The binder covers a patch of a DinB family protein from Actinomycetota where helices bearing aromatic side chains meet a stretch of strand and several loops. The patch offers tryptophan rings, backbone groups around glycines, and acidic loop residues. The binder is a helical minibinder of 73 residues.

Target sequence: MTISLELSLRHLAWSNQKFFALFKDMPDEVFGLRAAEGEWPVGKVLTHFAGSGEWYRYCLGGGRWSDLKPITSGSIALEYLPIMASLDGSLLENLSLPDEKLEIQGEDGIIHATRSLILSQAVMHSAEHKGQIAAIMKQHGLHLDLDALDVWSFVSQDKS

Starting binder: MSPKERYAEFIRYAIEQYQRLNKIDISADRIAALVFDPDFLRDYRDFLRRDFDGPFADPVAALREFLEEYFGQ

Here is the predicted structure of the unmutated complex.
Amino acid sequence: MTISLELSLRHLAWSNQKFFALFKDMPDEVFGLRAAEGEWPVGKVLTHFAGSGEWYRYCLGGGRWSDLKPITSGSIALEYLPIMASLDGSLLENLSLPDEKLEIQGEDGIIHATRSLILSQAVMHSAEHKGQIAAIMKQHGLHLDLDALDVWSFVSQDKS
Amino acid sequence: MSPKERYAEFIRYAIEQYQRLNKIDISADRIAALVFDPDFLRDYRDFLRRDFDGPFADPVAALREFLEEYFGQ
Repeated sequence: MTISLELSLRHLAWSNQKFFALFKDMPDEVFGLRAAEGEWPVGKVLTHFAGSGEWYRYCLGGGRWSDLKPITSGSIALEYLPIMASLDGSLLENLSLPDEKLEIQGEDGIIHATRSLILSQAVMHSAEHKGQIAAIMKQHGLHLDLDALDVWSFVSQDKS
Repeated sequence: MSPKERYAEFIRYAIEQYQRLNKIDISADRIAALVFDPDFLRDYRDFLRRDFDGPFADPVAALREFLEEYFGQ
């Protein structure tokens, strides 16, 4: 057995479910909080998060596109749980495929990237935006427990 | 399906999503024309470069926001 992205991608799928679920009971005003004037509010960062996942799936050869409603309430945030499950599951399916360089049509021409590059970006992008949202909320006196979503926590629960 | 055909499907999907979410009526003929309209695509590309840097920017979110500007005038 060699080191692979499996742990990271399984953690991504698990943590995304828990992260979006954290918003189920939050007041609608939370989704409008921002770090500064002109910066994206929490709800827009959450929607961007999911949209990025669908772009990574496109880059990997998938073509499914969801109806991504603006996240302005906890009930809409919960509608993203099955969307994220489908996205993260599709990323995991790539672990059985060769780590080949793909050619991806973008607006600025062909992008060249390996599967491992795209998958690694999906993991890092998710972590970046979770941290961004937590920082916005902390600035407004609200605590998100990201430590409960780390890889150590995942490994402890996955043994069940 | 070719990479360009897959990308055209993404553009078509985004316009169709926008019309459904906003309950506006954009004919199938107009949507097909926009998907290949060089002025429309140039304006989207410029919007994408303005707000979304790098080869892995999120075009799903960016295109939705662009369409709000394009059709919301």

Every structure and outcome here is predicted, and none is measured. Each trial mutates the reference, meaning the best design so far, and is ranked against it.

## Trial 1: R6D+D58L

R6D+D58L ranks worse than the starting design. The binder's Arg6, in helix 1, hydrogen bonds to the backbone of target Tyr58 and Gly62, while its loop residue Asp58 hydrogen bonds to target His48 and Ser52. Neither replacement offers the same chemistry, but the variant cannot be placed reliably, and the paired mutations cannot be judged separately.

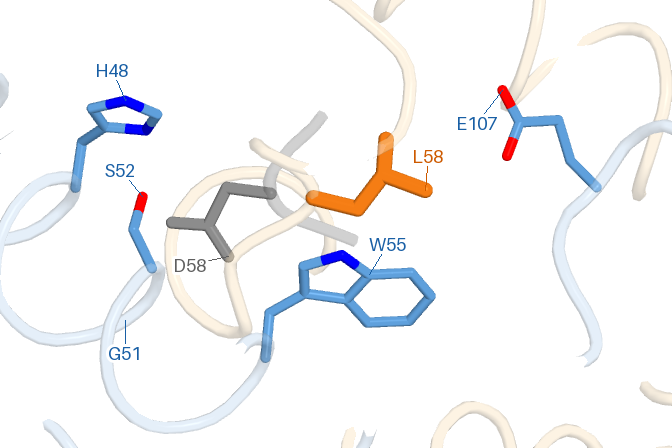
D58L beside target His48 and Ser52, with the old side chain gray, the new one orange and target residues blue. These views use one predicted model apiece and draw its polar contacts as dashes; the text goes by what most predictions agree on, which may be fewer bonds.

## Trial 2: F10K

F10K also ranks worse. In the reference, Phe10 of binder helix 1 rests against target Trp65; with lysine, no dependable pose emerges. A flexible, charged side chain is probably a poor substitute for a ring on this aromatic surface.

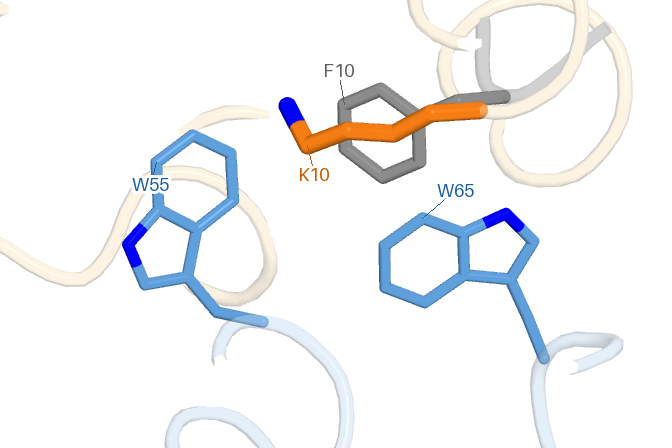
F10K with target Trp55 and Trp65.

## Trial 3: R6T

With R6T, the design ranks worse, and its position on the target is uncertain. Threonine is much shorter than arginine and probably cannot reach the backbone of target Tyr58 and Gly62, or lie along Tyr58 and Gly61 as binder Arg6 does.

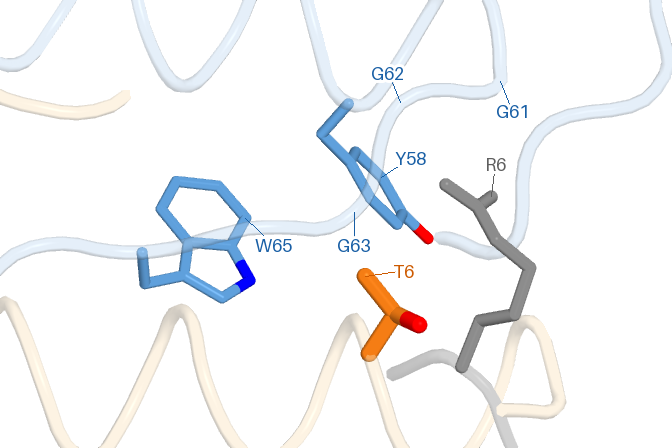
R6T with target Tyr58, Gly61 and Gly62.

## Trial 4: P3F+Y7Q

P3F+Y7Q ranks worse. In binder helix 1, Pro3 only grazes target Tyr58 and Gln105, whereas Tyr7 lies across Gln105, Gly106 and Glu107 and hydrogen bonds to Glu107. Losing that broad ring is a plausible cost, though added bulk at position 3 could also matter. The variant yields no trustworthy pose to settle the question.

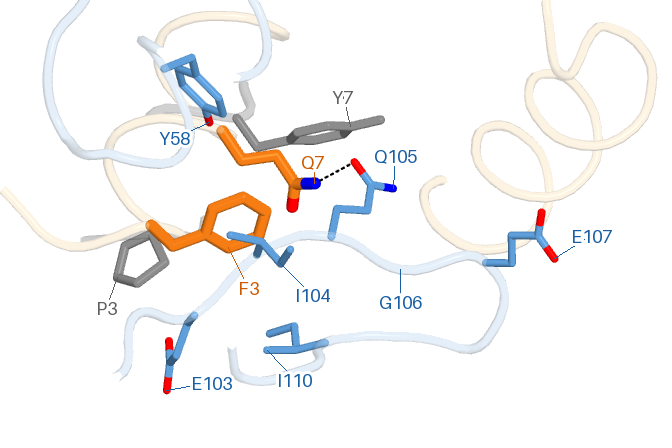
P3F+Y7Q with target Tyr58, Gln105, Gly106 and Glu107.

## Trial 5: Y13F+Q17A

Y13F+Q17A ranks better and becomes the reference. Tyr13, in binder helix 1, sits against target Trp65 and Ser66 and hydrogen bonds to the Ser66 backbone. Phe13 gives up that bond and settles against Gly63, Arg64 and Trp65. A turn along the helix, Ala17 keeps little of Gln17's contact with target Asp67.

Elsewhere, binder Phe10, Ala14 and Val60 gain contacts with target Tyr58, Trp65 and Glu54, respectively. Trimming the polar groups may let the helix seat more closely, although neither mutation is tested alone here.

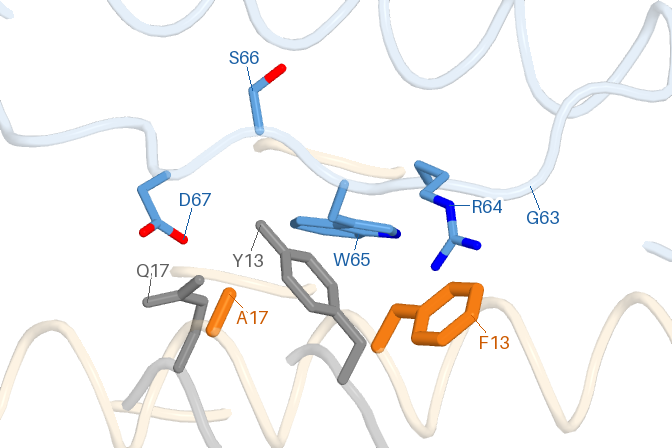
Y13F+Q17A along the target loop from Gly63 to Asp67.

## Trial 6: K4R+Y7F

K4R+Y7F ranks about the same, so the reference stays. Binder Arg4 meets target Gln105 just as Lys4 does. Phe7 loses the tyrosine's hydrogen bond to the target Glu107 backbone, but keeps its ring against Tyr58, Gln105 and Gly106 and also touches Glu107. This suggests that the ring matters more than the hydroxyl, unless the mutations offset each other.

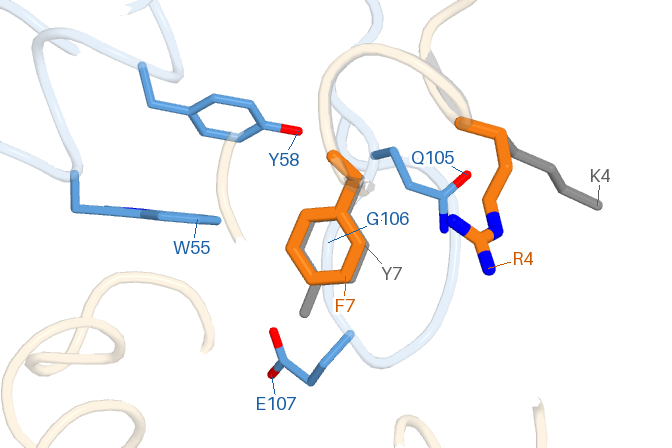
K4R+Y7F with target Tyr58, Gln105, Gly106 and Glu107.

## Trial 7: R6P+R49A

R6P+R49A ranks far worse, with no reliable placement on the target. It removes both the backbone hydrogen bonds made by binder Arg6 and the salt bridge from Arg49, in helix 3, to target Asp108. Proline lacks a backbone NH and may also distort helix 1. Any of these could contribute.

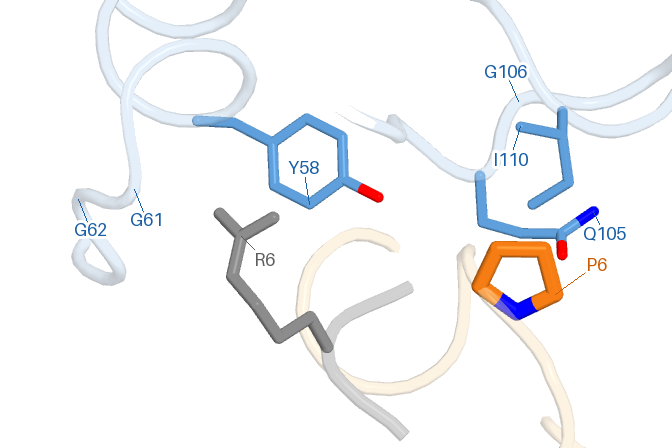
R6P, laid onto the earlier design's pose, near target Tyr58, Gly61 and Gly62.

## Trial 8: Y7T+V60L

The pair Y7T+V60L likewise ranks far worse. Threonine removes the binder ring that covers target Tyr58, Gln105 and Gly106. Val60, in binder helix 4, fits against target Gly51, Glu54, Trp55 and Trp65, where the longer leucine may lack room. Both explanations are tentative, since the variant's pose is unresolved.

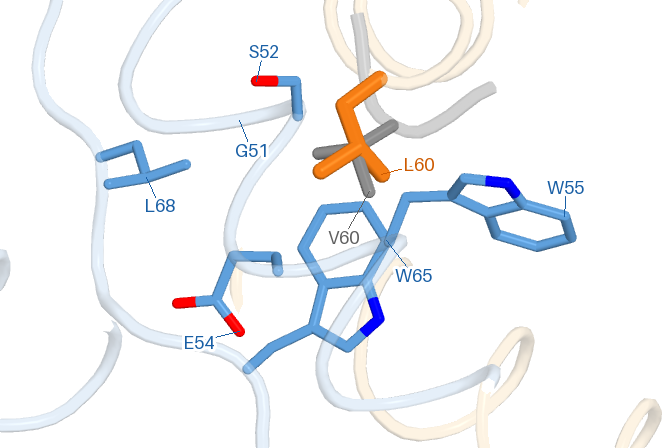
V60L, laid onto the earlier design's pose, near target Gly51, Glu54, Trp55 and Trp65.

## Trial 9: R6Q

R6Q ranks worse. Binder Gln6 only brushes target Tyr58 and Gly61 and makes none of the arginine's backbone hydrogen bonds; binder Val60 also loses touch with target Glu54. Glutamine can donate hydrogen bonds, so polarity alone seems insufficient. As with the earlier replacements, the likely deficit is arginine's reach and its guanidinium group.

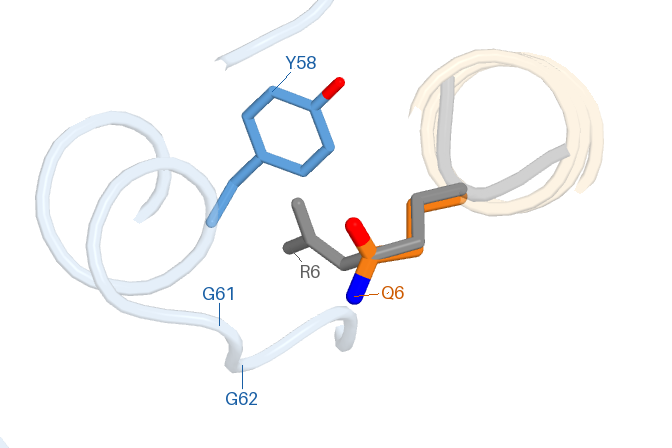
R6Q with target Tyr58, Gly61 and Gly62.

## Trial 10: R6Q+F13Y

R6Q+F13Y ranks far worse and gives no credible pose. It repeats the loss of binder Arg6 and restores a hydroxyl to the ring lying against target Gly63, Arg64 and Trp65. Because R6Q alone costs less against the same reference, phenylalanine appears preferable to tyrosine at position 13, at least alongside Gln6 and Ala17.

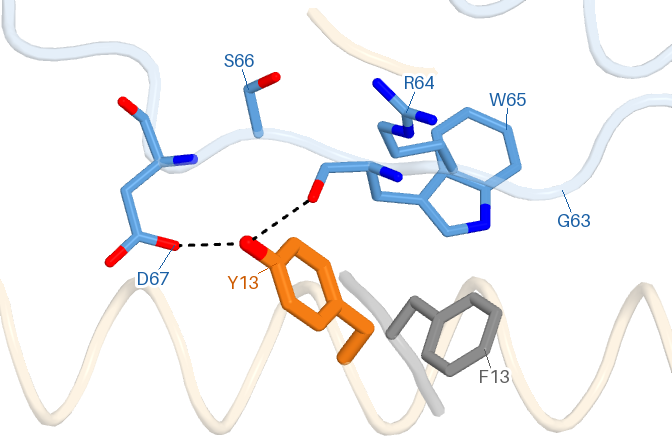
F13Y with target Gly63, Arg64, Trp65 and Ser66.

## Trial 11: P59F

The P59F variant ranks worse. Pro59 begins binder helix 4 and leans on target Trp55. Proline suits both a helix start and contact with an aromatic ring, and phenylalanine may be too large for this spot, though the variant's placement is too uncertain to show it.

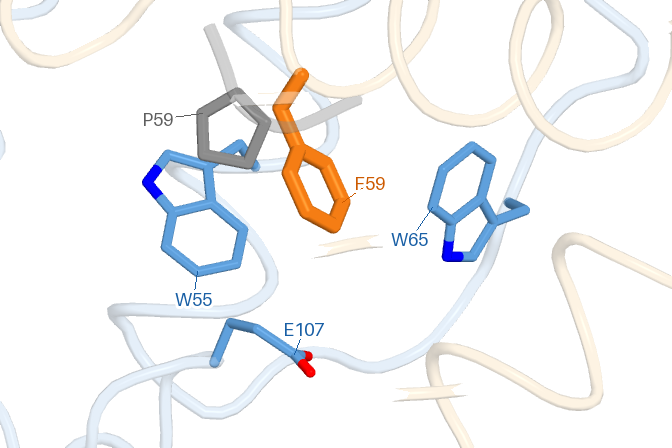
P59F with target Trp55, Trp65 and Glu107.

## Trial 12: L48K

L48K ranks far better and is carried forward. Leu48, in binder helix 3, sets a nonpolar side chain against target Glu107. Lysine preserves that contact and adds a salt bridge. Since this is the only mutation, the gain belongs to it, most likely because its hydrocarbon stem can still rest on the glutamate while its tip complements the charge.

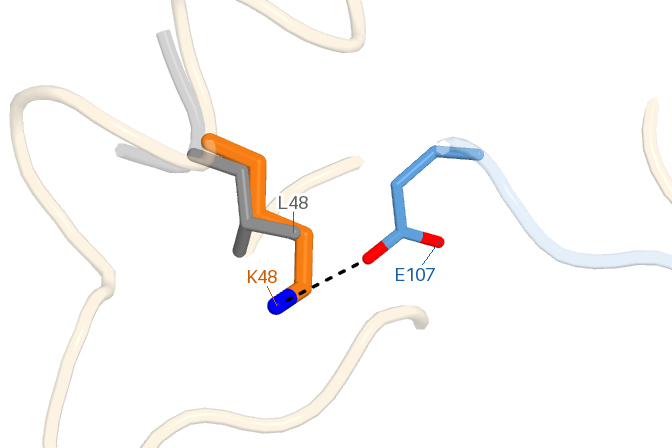
L48K with target Glu107.

## Trial 13: A57D+D58S

A57D+D58S ranks far better, and both mutations join the reference. They sit in the binder loop before helix 4. Neither Ala57 nor Asp57 contacts the target consistently, and Ser58 only skims target His48 and Ser52, giving up Asp58's hydrogen bond to His48.

Binder Arg6 gains a hydrogen bond to the target Gly61 backbone, while binder Tyr7 and Phe13 pick up target Trp55 and Ser66, respectively. Binder Tyr7 and Phe10 both leave target Tyr58, and Pro3 leaves target Ile110. The altered loop may let helix 1 settle differently, but the contacts do not clearly explain so large a gain or show which mutation supplies it.

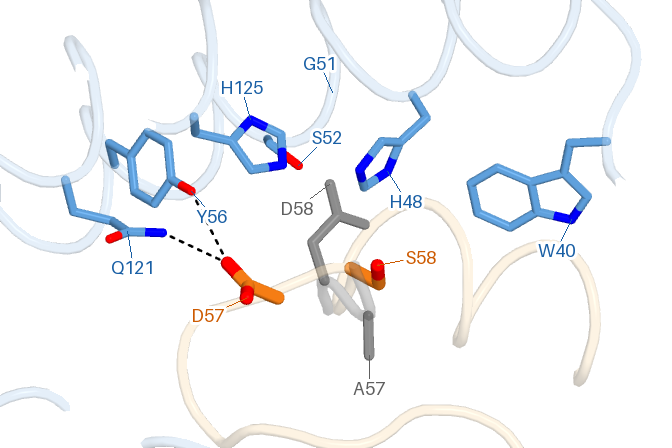
A57D+D58S with target Trp40, His48 and Ser52.

## Trial 14: F56Y+A61K

F56Y+A61K ranks worse. In the reference, binder loop residue Phe56 contacts target Ala113, and Ala61 in helix 4 contacts target Trp40. In the variant the pose shifts: Tyr56 lightly touches Trp40 and His48, and Lys61 finds no lasting partner.

Binder Asp57 now meets target Trp40 and Lys44, and Pro3 meets target Glu103, but binder Tyr7 and Phe10 come off target Trp55, and Phe13 off target Asp67. Larger, more polar side chains may suit these nonpolar contacts poorly.

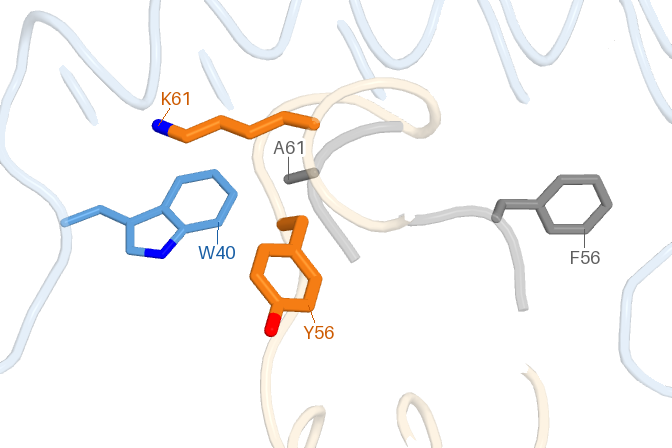
F56Y+A61K near target Trp40, with the old binder laid onto the new pose.

## Trial 15: L21Y+V60L

With L21Y+V60L, the design ranks far worse. Tyr21, in binder helix 1, keeps leucine's contacts with target Asp67 and Lys69, reaches Pro70, and hydrogen bonds to Asp67 and the Lys69 backbone. Binder Tyr7 and Ser58 gain hydrogen bonds too, to the target Glu107 backbone and His48.

However, Leu60 trades valine's close fit on target Gly51 for glancing contact with Gly51 and Leu68, and target Asp67 loses its contacts with binder Phe13, Ala17 and Arg64. Both trials containing V60L rank far worse, which casts suspicion on it without isolating it.

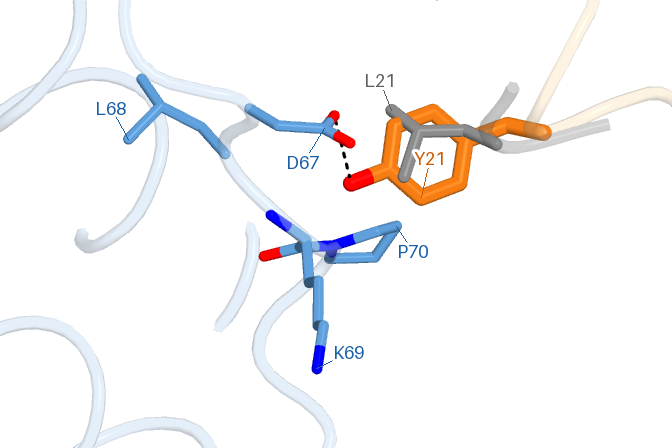
L21Y with target Asp67, Leu68, Lys69 and Pro70.

## Trial 16: L21I+R64V

L21I+R64V ranks worse. Binder Ile21 retains the contacts with target Asp67 and Lys69 and adds Leu68. In helix 4, binder Arg64 hydrogen bonds to the backbone of Asp67 and Leu68, whereas Val64 merely grazes target Trp65. Binder Phe13 and Ala17 also lose Asp67, though Pro3 regains target Ile110. The lost arginine bonds seem the likelier cause, but the isoleucine may contribute.

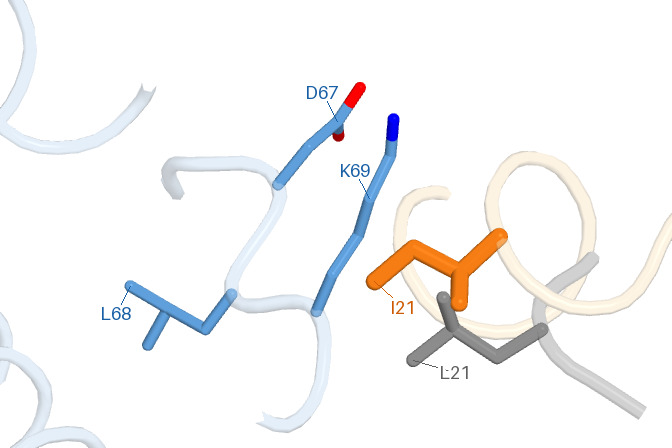
L21I with target Asp67, Leu68 and Lys69.

## Trial 17: P55L+D57L

P55L+D57L ranks far worse. Binder loop residues Pro55 and Asp57 have little contact with the target, whereas both leucines engage target Trp40, and Leu57 also reaches Lys44 and Thr47. The pose shifts, bringing binder Pro3 to target Glu103 and binder Pro59 to target Gly51 and Trp65.

Meanwhile, binder Phe10 leaves target Trp55, and target Asp67 loses both binder Phe13 and its salt bridge with Arg20. The new hydrophobic contacts may draw the binder into a position that serves helix 1 less well.

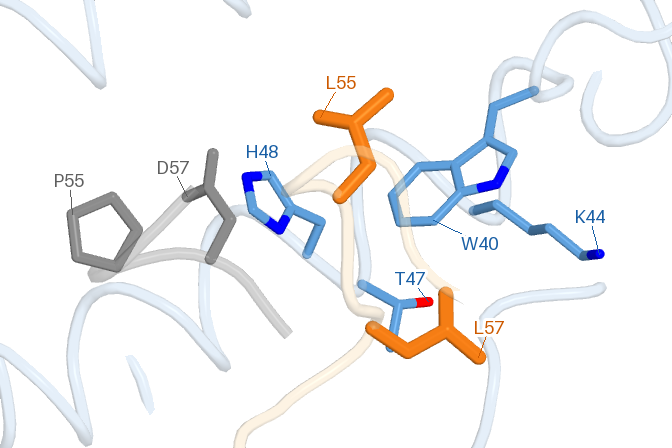
P55L+D57L near target Trp40, Lys44, Thr47 and His48, with the old binder laid onto the new pose.

## The final design

The best design is the one from trial 13, carrying Y13F+Q17A+L48K+A57D+D58S. It ranks far better than the start, and its interface is predicted with confidence.

Final binder: MSPKERYAEFIRFAIEAYQRLNKIDISADRIAALVFDPDFLRDYRDFKRRDFDGPFDSPVAALREFLEEYFGQ

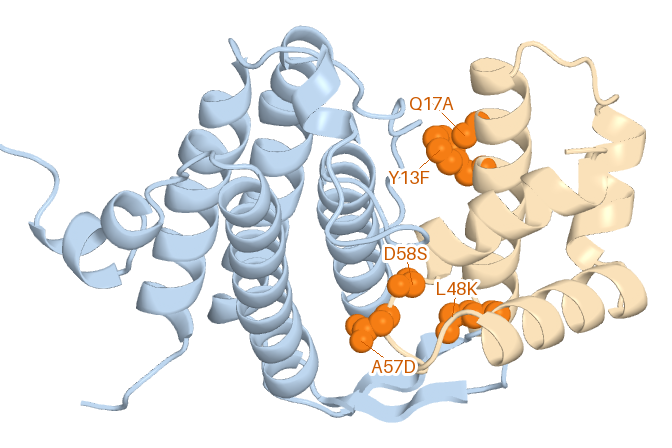
The final complex, with the target pale blue, the binder pale orange and side chains that differ from the start as orange spheres.

## What the predictions favor

Binder helix 1 carries much of the modelled interface. The predictions favor arginine at position 6, reaching the backbone of target Tyr58, Gly61 and Gly62, and aromatic rings at 7, 10 and 13, covering the surface around target Trp55 and Trp65. Tyrosine or phenylalanine appears acceptable at 7, while phenylalanine at 13 is favored together with alanine at 17.

The target's acidic loops suit positive partners. The clearest evidence is binder Lys48 against target Glu107; binder Arg49 and Arg20 form similar bridges to target Asp108 and Asp67, though neither is tested alone. In helix 4, the predictions favor keeping Pro59 and, on evidence from paired mutations, compact Val60 and Ala61 and the backbone-binding Arg64. The preceding loop does best with the small polar pair Asp57 and Ser58.

The changes to avoid are replacing Arg6, stripping rings from helix 1, enlarging the start of helix 4 and putting leucines into the loop before it. Added hydrogen bonds or hydrophobic contacts are not favored in variants that also loosen helix 1 from target Trp55 or Asp67.